Antibody Fv variants against phosphoribosylglycinamide formyltransferase

The target is bacterial phosphoribosylglycinamide formyltransferase, possibly one domain of it: MILSMRIITELKEILYAKGLTLKFVAQELEKRLNKPYTLANLSNKLRNETITYREMKLIAEIIGSNLELK

The starting Fv, numbered sequentially along each chain (H: heavy, L: light, target residues unprefixed): VH: EVQLVESGGGLVKPGGSLRLSCAASGFTDDDYIDHWVRQTPEKRLEWVATIFSDDNITYFPDSVKGRFTISRDNAKNSLYLQMNSLRAEDTAVYYCARQQLSPDMPVGFIMDVWGQGTTVTVSS VL: DIVMTQTPLSLSVTPGQPASISCKSSQRILNILGKDSLNWYLQKPGQSPQLLIYYASNRASGVPDRFSGSGSGTDFTLKISRVEAEDVGVYYCMQGVELPLTFGGGTKVEIK

Here is the predicted structure of the unmutated complex.
């Protein structure tokens, strides 16, 4: 069986299992990047798949998870 | 005043089905997480299902996965638990509970509003 | 699954005396805010559970200050400084750090 999932769905599933929301993640990104970062910004970047590797790495740190390359 | 009211409990034979309802009223926030929690005759509390308000992403423990589904009807402000292939061990009082996401409780699971419960008995 | 172990199973307490309930988790339940995701609930006779304490030590709205929560890591305690008749019921701890959510077995508090 082949599963095809969008990054926003995959991320939400990880977050929701830990009781986290995209809104919370956006707030943490704003703090860590020291610049405006809204829920709409995050949601759009995930949906459009324009989120950067640096941003995803910060998200992984926020949720206590790892990004795996390879 | 916030309130959750469950209904739909009853007596059912093993292998049968029931649909529980939970009517929500008085809530003003749209950031919440809804749960079903059951209390066994031995008075143990067991988590049964979770659904998030902004998505239909749902979660279940292995004991009910594939047999139970959770859904929401926003027009009726109602939460549902569909229980299929019921077993004797599903006998319990079923509570709906709502977690209101707030600045005080922004992370994790905290069930701050509970309904009164509805009783499900699975017996031959 | 994170196992939550409560002791004792029951307490019989003289009115006005303190009570103490222990809850131990099988692993740390610290969330990303650095708070222990340990909740305490009270189920009074004939009622549904109600939230008493969240994040191990924060009292929920309307909860009297005779209730206090403490602990960290895997060891948590709920204390009632002076037990009153309305405090009778079953107390449950719950970890709220991740799904599946898990409860302690409960501690029944009675007046003797």

All structures and binding outcomes here are computed predictions, not measurements.

1. What's the verdict on H:V107Y? Result: unfavourable, with weaker predicted binding. In CDR-H3, H:V107 rests against the target's hydrophobic L20 and F24. The tyrosine variant cannot be placed reliably, so its contacts are unknown, but a large ring with a polar tip may fit this patch poorly. The starting design stays.

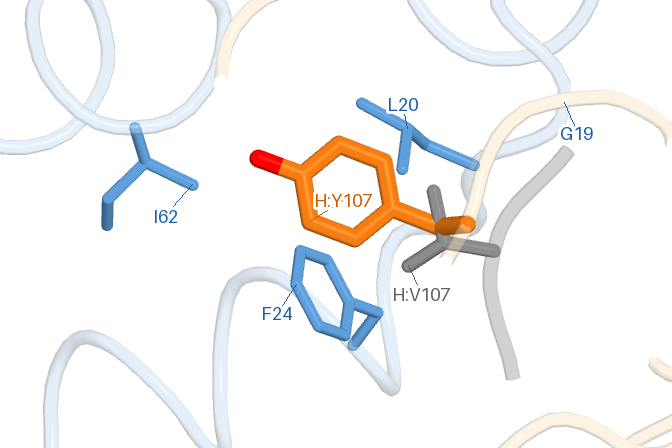
H:V107Y near G19, L20, F24 and I62, with the old side chain gray, the new one orange and target residues blue. These views use one predicted model apiece and draw its polar contacts as dashes; some don't hold up in repeat predictions, and the text doesn't count them.

2. After H:G108E, does the binder attach better than before? Result: no, it is predicted to attach far less well. H:G108, also in CDR-H3, forms a backbone-to-backbone hydrogen bond with the target's loop residue G19. With glutamate, no dependable binding arrangement emerges. Such a close approach of backbones probably leaves little room for a side chain, and glycine is retained.

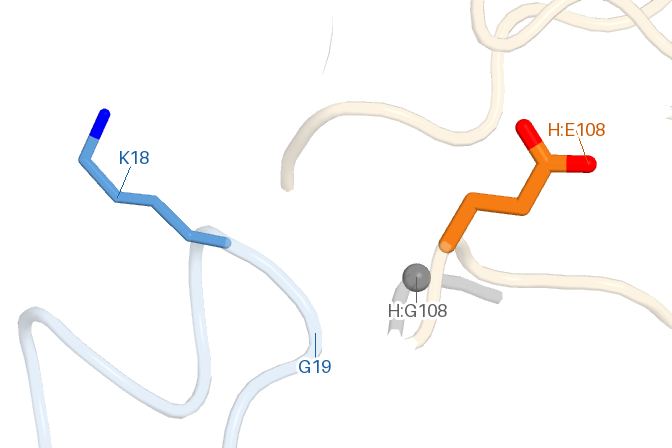
H:G108E beside the target's K18 and G19.

3. What's the call on L:L99V: keep, cut or indifferent? Result: keep; predicted binding improves. Leucine and valine at this CDR-L3 position both touch A17 and hydrogen-bond to it through the backbone. The gains lie elsewhere: H:D55 settles against K12, H:Y59 bonds to the A17 backbone, and H:P106 meets F24. The shorter side chain may let the heavy chain sit closer. This becomes the best design so far.

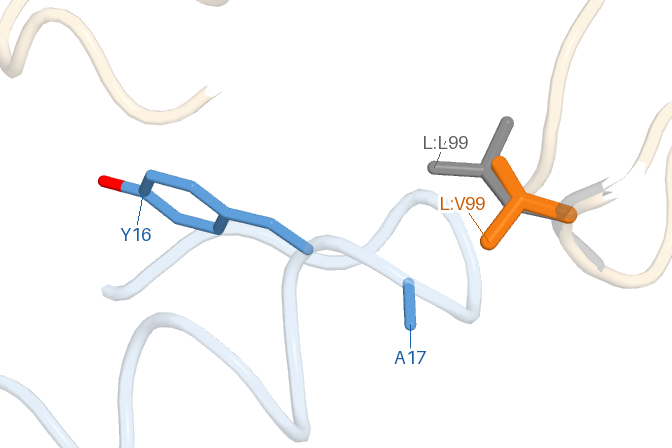
L:L99V beside the target's Y16 and A17.

4. What's the verdict on H:D54E? Result: favourable, with stronger predicted binding. Aspartate at this CDR-H2 position hydrogen-bonds to Y16. Glutamate keeps that bond, lies against Y16, T21 and L22, and adds hydrogen bonds to the backbone of L22 and K23. Its extra methylene seems to bring the carboxylate within reach of those backbone groups. H:D55 and H:I57 lose their packing against K12, as does L:I32 against I62, but the change is carried forward.

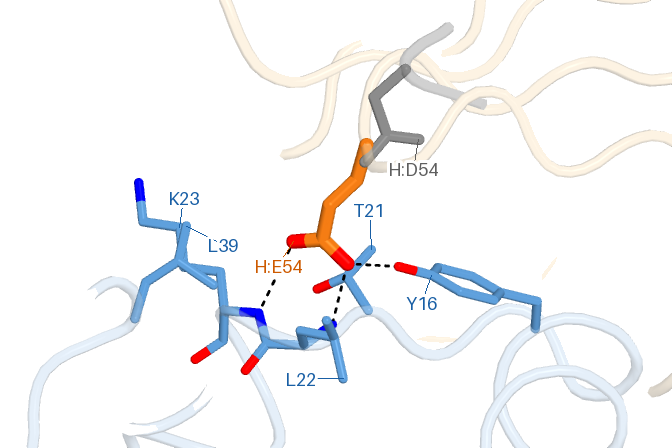
H:D54E among the target's Y16, T21, L22, K23 and L39.

5. Does the binder attach better after H:I57P/L:E98I? Result: yes, it is predicted to attach better. In CDR-H2, proline contacts Y16 as isoleucine does. In CDR-L3, glutamate only grazes A17 and K18, whereas L:I98 leans on K18, plausibly on its hydrocarbon stem. H:F52 also gains contact with G19, while H:D55 loses its packing against Y16. Proline might stiffen its loop, but neither change can be credited alone. Both join the best design so far.

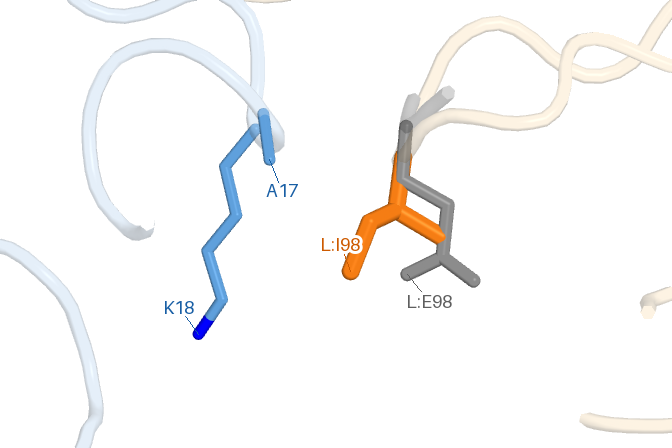
L:E98I beside the target's A17 and K18.

6. Keep, cut or indifferent on H:E54N? Result: cut; predicted binding worsens. Asparagine only brushes Y16, giving up glutamate's hydrogen bonds and its packing on T21 and L22. H:F52 also loses G19. Renewed contacts of H:D55 with Y16 and L:I32 with I62 do not compensate. A shorter, neutral side chain appears unable to bridge Y16 and the L22–K23 backbone.

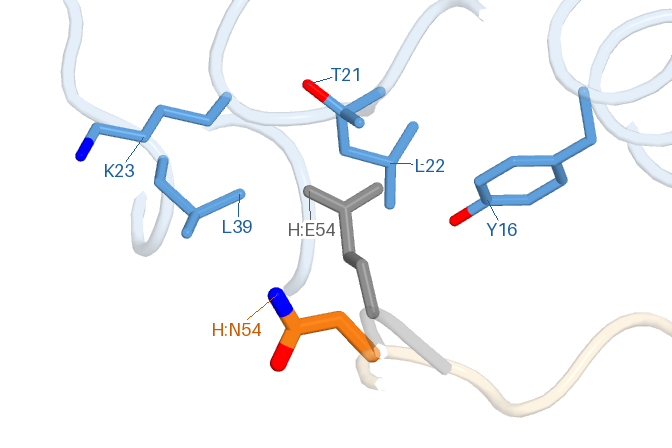
H:E54N among the target's Y16, T21, L22, K23 and L39.

7. What's the verdict on H:F52L? Result: unfavourable, with far weaker predicted binding. The phenylalanine in CDR-H2 spans Y16, G19 and T21, while leucine reaches only Y16. Hydrophobicity alone seems insufficient: a broad, flat ring probably covers the junction of the target's helix and loop in a way a branched chain cannot. H:F52 stays.

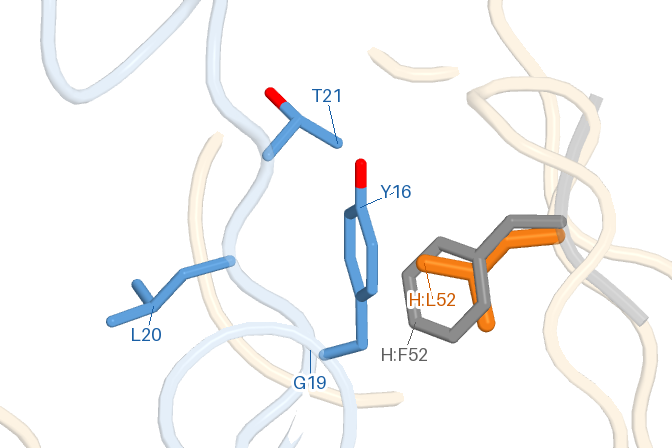
H:F52L beside the target's Y16, G19, L20 and T21.

8. Would you say the binder attaches better after H:G108L? Result: no, it is predicted to attach far less well. Glycine's backbone bond to G19 gives way to a complex too uncertain to interpret. A nonpolar side chain fares poorly here, as the charged one does in trial 2, suggesting that the position needs glycine's small size or backbone freedom. The change is dropped.

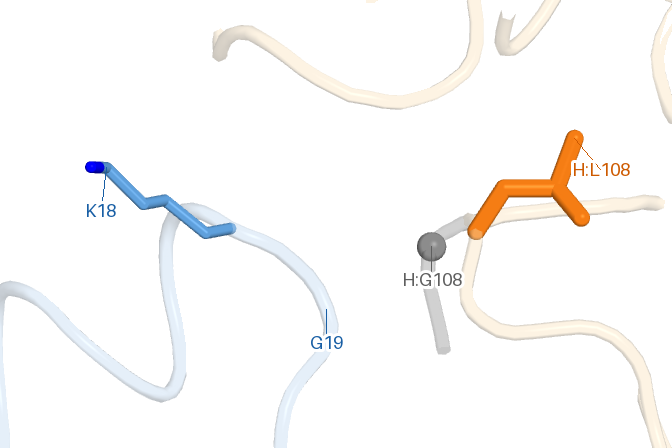
H:G108L laid onto the earlier design's pose, with the target's K18 and G19.

9. What's the call on H:G108L/L:I32V: keep, cut or indifferent? Result: cut; predicted binding worsens greatly. Before the changes, H:G108 bonds to G19, and L:I32 in CDR-L1 nestles against L20, F24 and I63. Afterwards the binder has no trustworthy placement. Since H:G108L is very damaging alone, this trial says little about valine in the light chain.

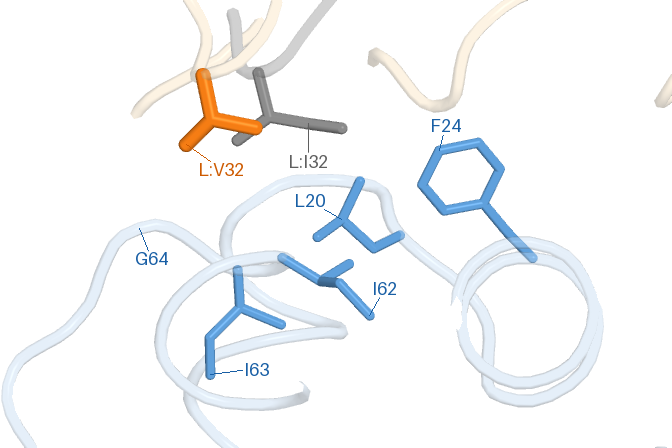
L:I32V laid onto the earlier design's pose, with the target's L20, F24, I62, I63 and G64.

10. What's the verdict on H:D55T? Result: unfavourable, with much weaker computed binding. H:D55 in CDR-H2 forms a salt bridge with K12, which neutral threonine cannot supply. Losing that charge pair is a likely cause, although the variant's position on the target is too uncertain to confirm it. Aspartate stays.

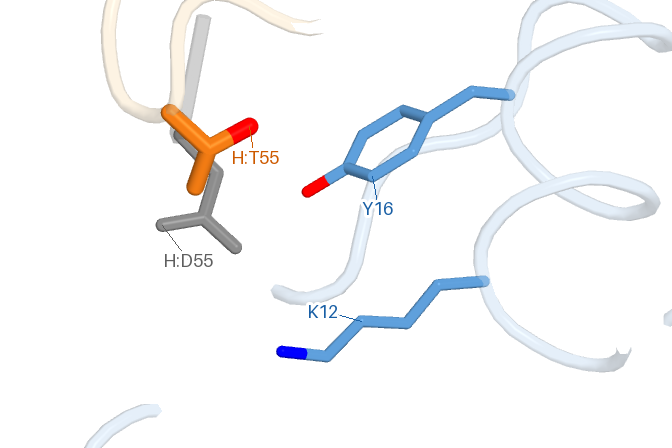
H:D55T laid onto the earlier design's pose, with the target's K12 and Y16.

11. After H:V107I, does the binder attach better? Result: no, it is predicted to attach about as before. Isoleucine covers L20 and F24 just as valine does, and L:I32 regains I62 without evident benefit. Taken with trial 1, this suggests that the patch accepts a slightly larger aliphatic group more readily than a tyrosine ring. The best design so far keeps valine.

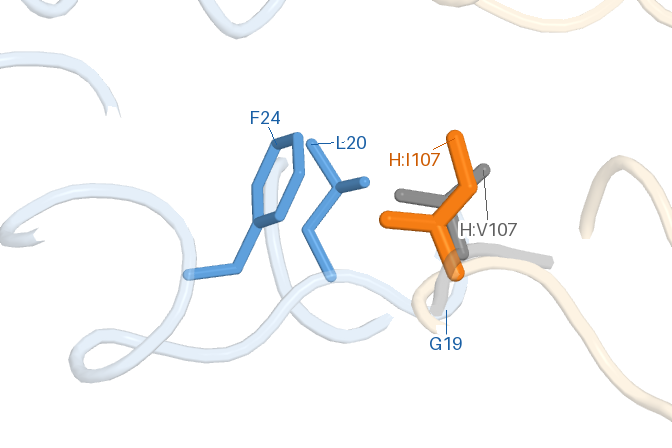
H:V107I beside the target's G19, L20 and F24.

12. Keep, cut or indifferent on H:E54Q? Result: cut; modelled binding worsens. Glutamine retains the hydrogen bond to the L22 backbone but loses those to Y16 and the K23 backbone, along with glutamate's packing. H:F52 loses T21, while H:D55 picks up Y16 and L:I32 picks up I62. Glutamine has the length and aspartate has the charge, yet both trail glutamate, so the site appears to favour the two together.

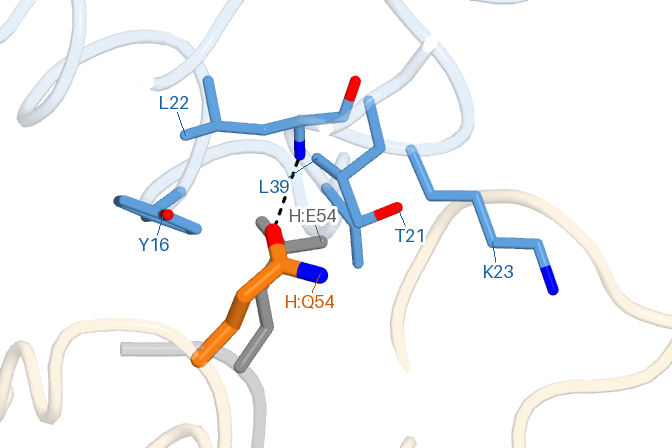
H:E54Q among the target's Y16, T21, L22, K23 and L39.

13. What's the verdict on H:D55M/H:G108E? Result: unfavourable, with far weaker predicted binding. The original residues provide the K12 salt bridge and the G19 backbone bond, and the variant yields no reliable complex. Methionine cannot pair with lysine's charge, but H:G108E is already harmful alone in trial 2, so methionine's share is unknown. Neither change is kept.

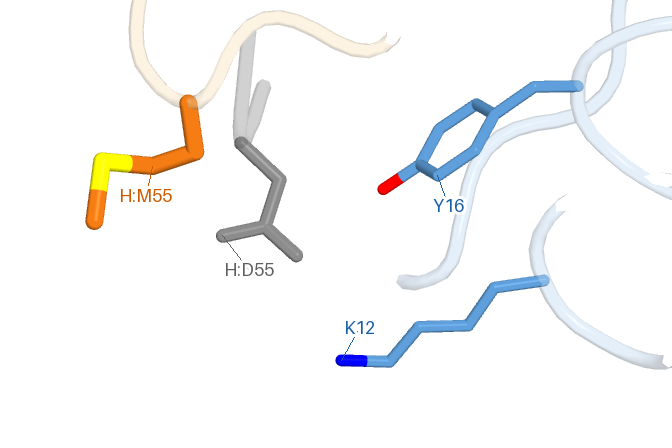
H:D55M laid onto the earlier design's pose, with the target's K12 and Y16.

14. Does the binder attach better after L:L33Q/L:I98L? Result: no, it is predicted to attach less well. In CDR-L1, L:L33 sits against F24, which the polar glutamine hardly reaches. L:L98 keeps the K18 contact and adds A17, and H:D55 regains Y16. Reduced hydrophobic cover on F24 is a plausible cost, though the changes are not tested separately. Both are dropped.

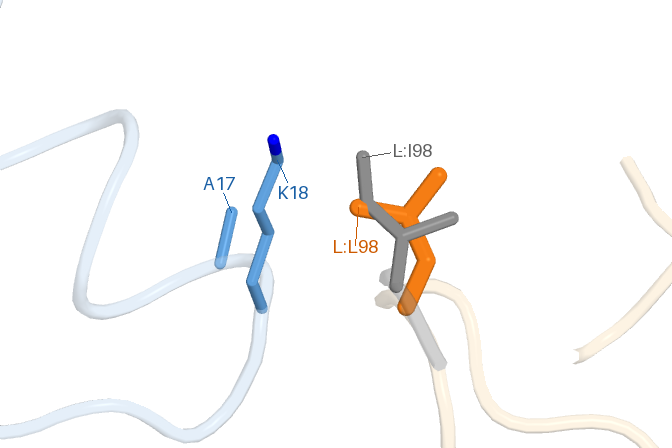
L:I98L beside the target's A17 and K18.

15. What's the call on H:F109D: keep, cut or indifferent? Result: cut; predicted binding worsens sharply. The CDR-H3 phenylalanine lies across A17, K18 and G19, where the target's helix ends. With aspartate, the binder cannot be positioned with confidence. An acid near K18 might look attractive, but this spot probably depends on the ring's broad nonpolar surface.

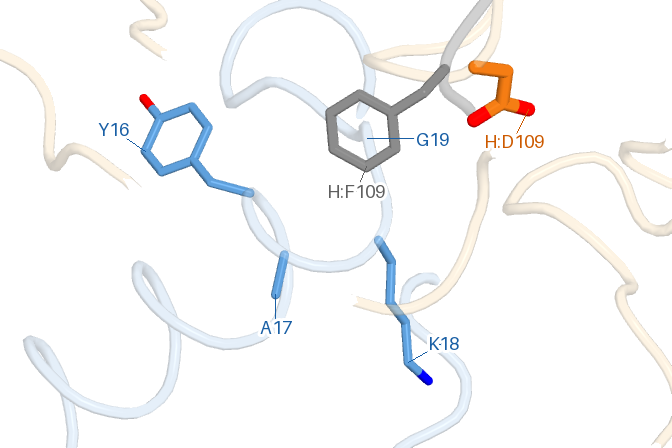
H:F109D laid onto the earlier design's pose, with the target's Y16, A17, K18 and G19.

16. What's the verdict on H:E54V/H:L101Q? Result: unfavourable, with far weaker modelled binding. Valine cannot make glutamate's side-chain hydrogen bonds and only skims Y16, L22 and L39. In CDR-H3, H:L101 and H:Q101 alike have only marginal contact with T21. The salt bridge from H:D31 in CDR-H1 to K23 also disappears, as does the contact of H:F52 with G19. Losing glutamate fits trials 6 and 12, but a contribution from H:L101Q cannot be excluded. Neither change is kept.

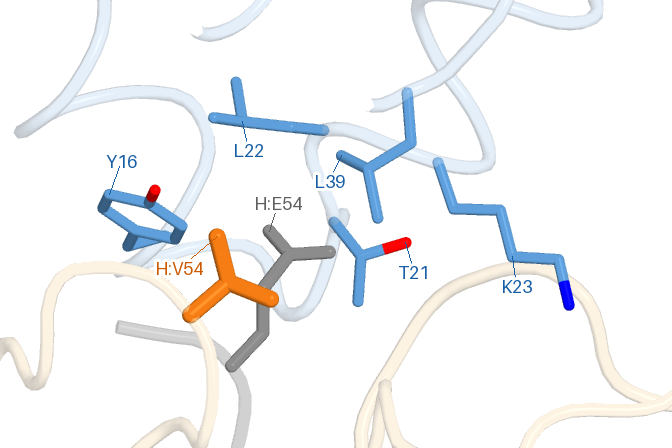
H:E54V among the target's Y16, T21, L22, K23 and L39.

The overall best is the design from trial 5, carrying H:D54E/H:I57P/L:E98I/L:L99V and predicted to bind far better than the start: VH: EVQLVESGGGLVKPGGSLRLSCAASGFTDDDYIDHWVRQTPEKRLEWVATIFSEDNPTYFPDSVKGRFTISRDNAKNSLYLQMNSLRAEDTAVYYCARQQLSPDMPVGFIMDVWGQGTTVTVSS VL: DIVMTQTPLSLSVTPGQPASISCKSSQRILNILGKDSLNWYLQKPGQSPQLLIYYASNRASGVPDRFSGSGSGTDFTLKISRVEAEDVGVYYCMQGVIVPLTFGGGTKVEIK

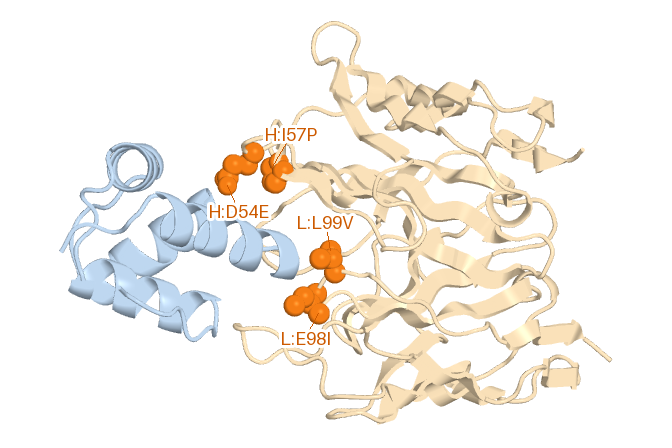
The whole final complex, with the target pale blue, the binder pale orange and the side chains of H:D54E/H:I57P/L:E98I/L:L99V as orange spheres.

The predictions favour a binder that grips the target from K12 to F24, across two helices and the loop between them. In CDR-H2, they favour an aromatic ring at H:F52, a long acidic side chain at H:E54 to reach Y16 and the L22–K23 backbone, and an acid at H:D55 facing K12. H:D31, H:Y59 and H:P106 also contact the target, though no alternatives are tried there.

In CDR-H3, the preference is for valine or isoleucine at H:107 against L20 and F24, glycine at H:108 against G19, and phenylalanine at H:109. In the light chain, valine is favoured over leucine at L:99 beside A17. Nonpolar L:I32 and L:L33 cover F24, L:I98 meets K18 and H:P57 meets Y16, but these positions are tested only in paired changes.

The predictions argue against adding a side chain at H:108, placing tyrosine at H:107, giving up the rings of H:F52 or H:F109, shortening H:E54, or removing the charge from H:E54 or H:D55.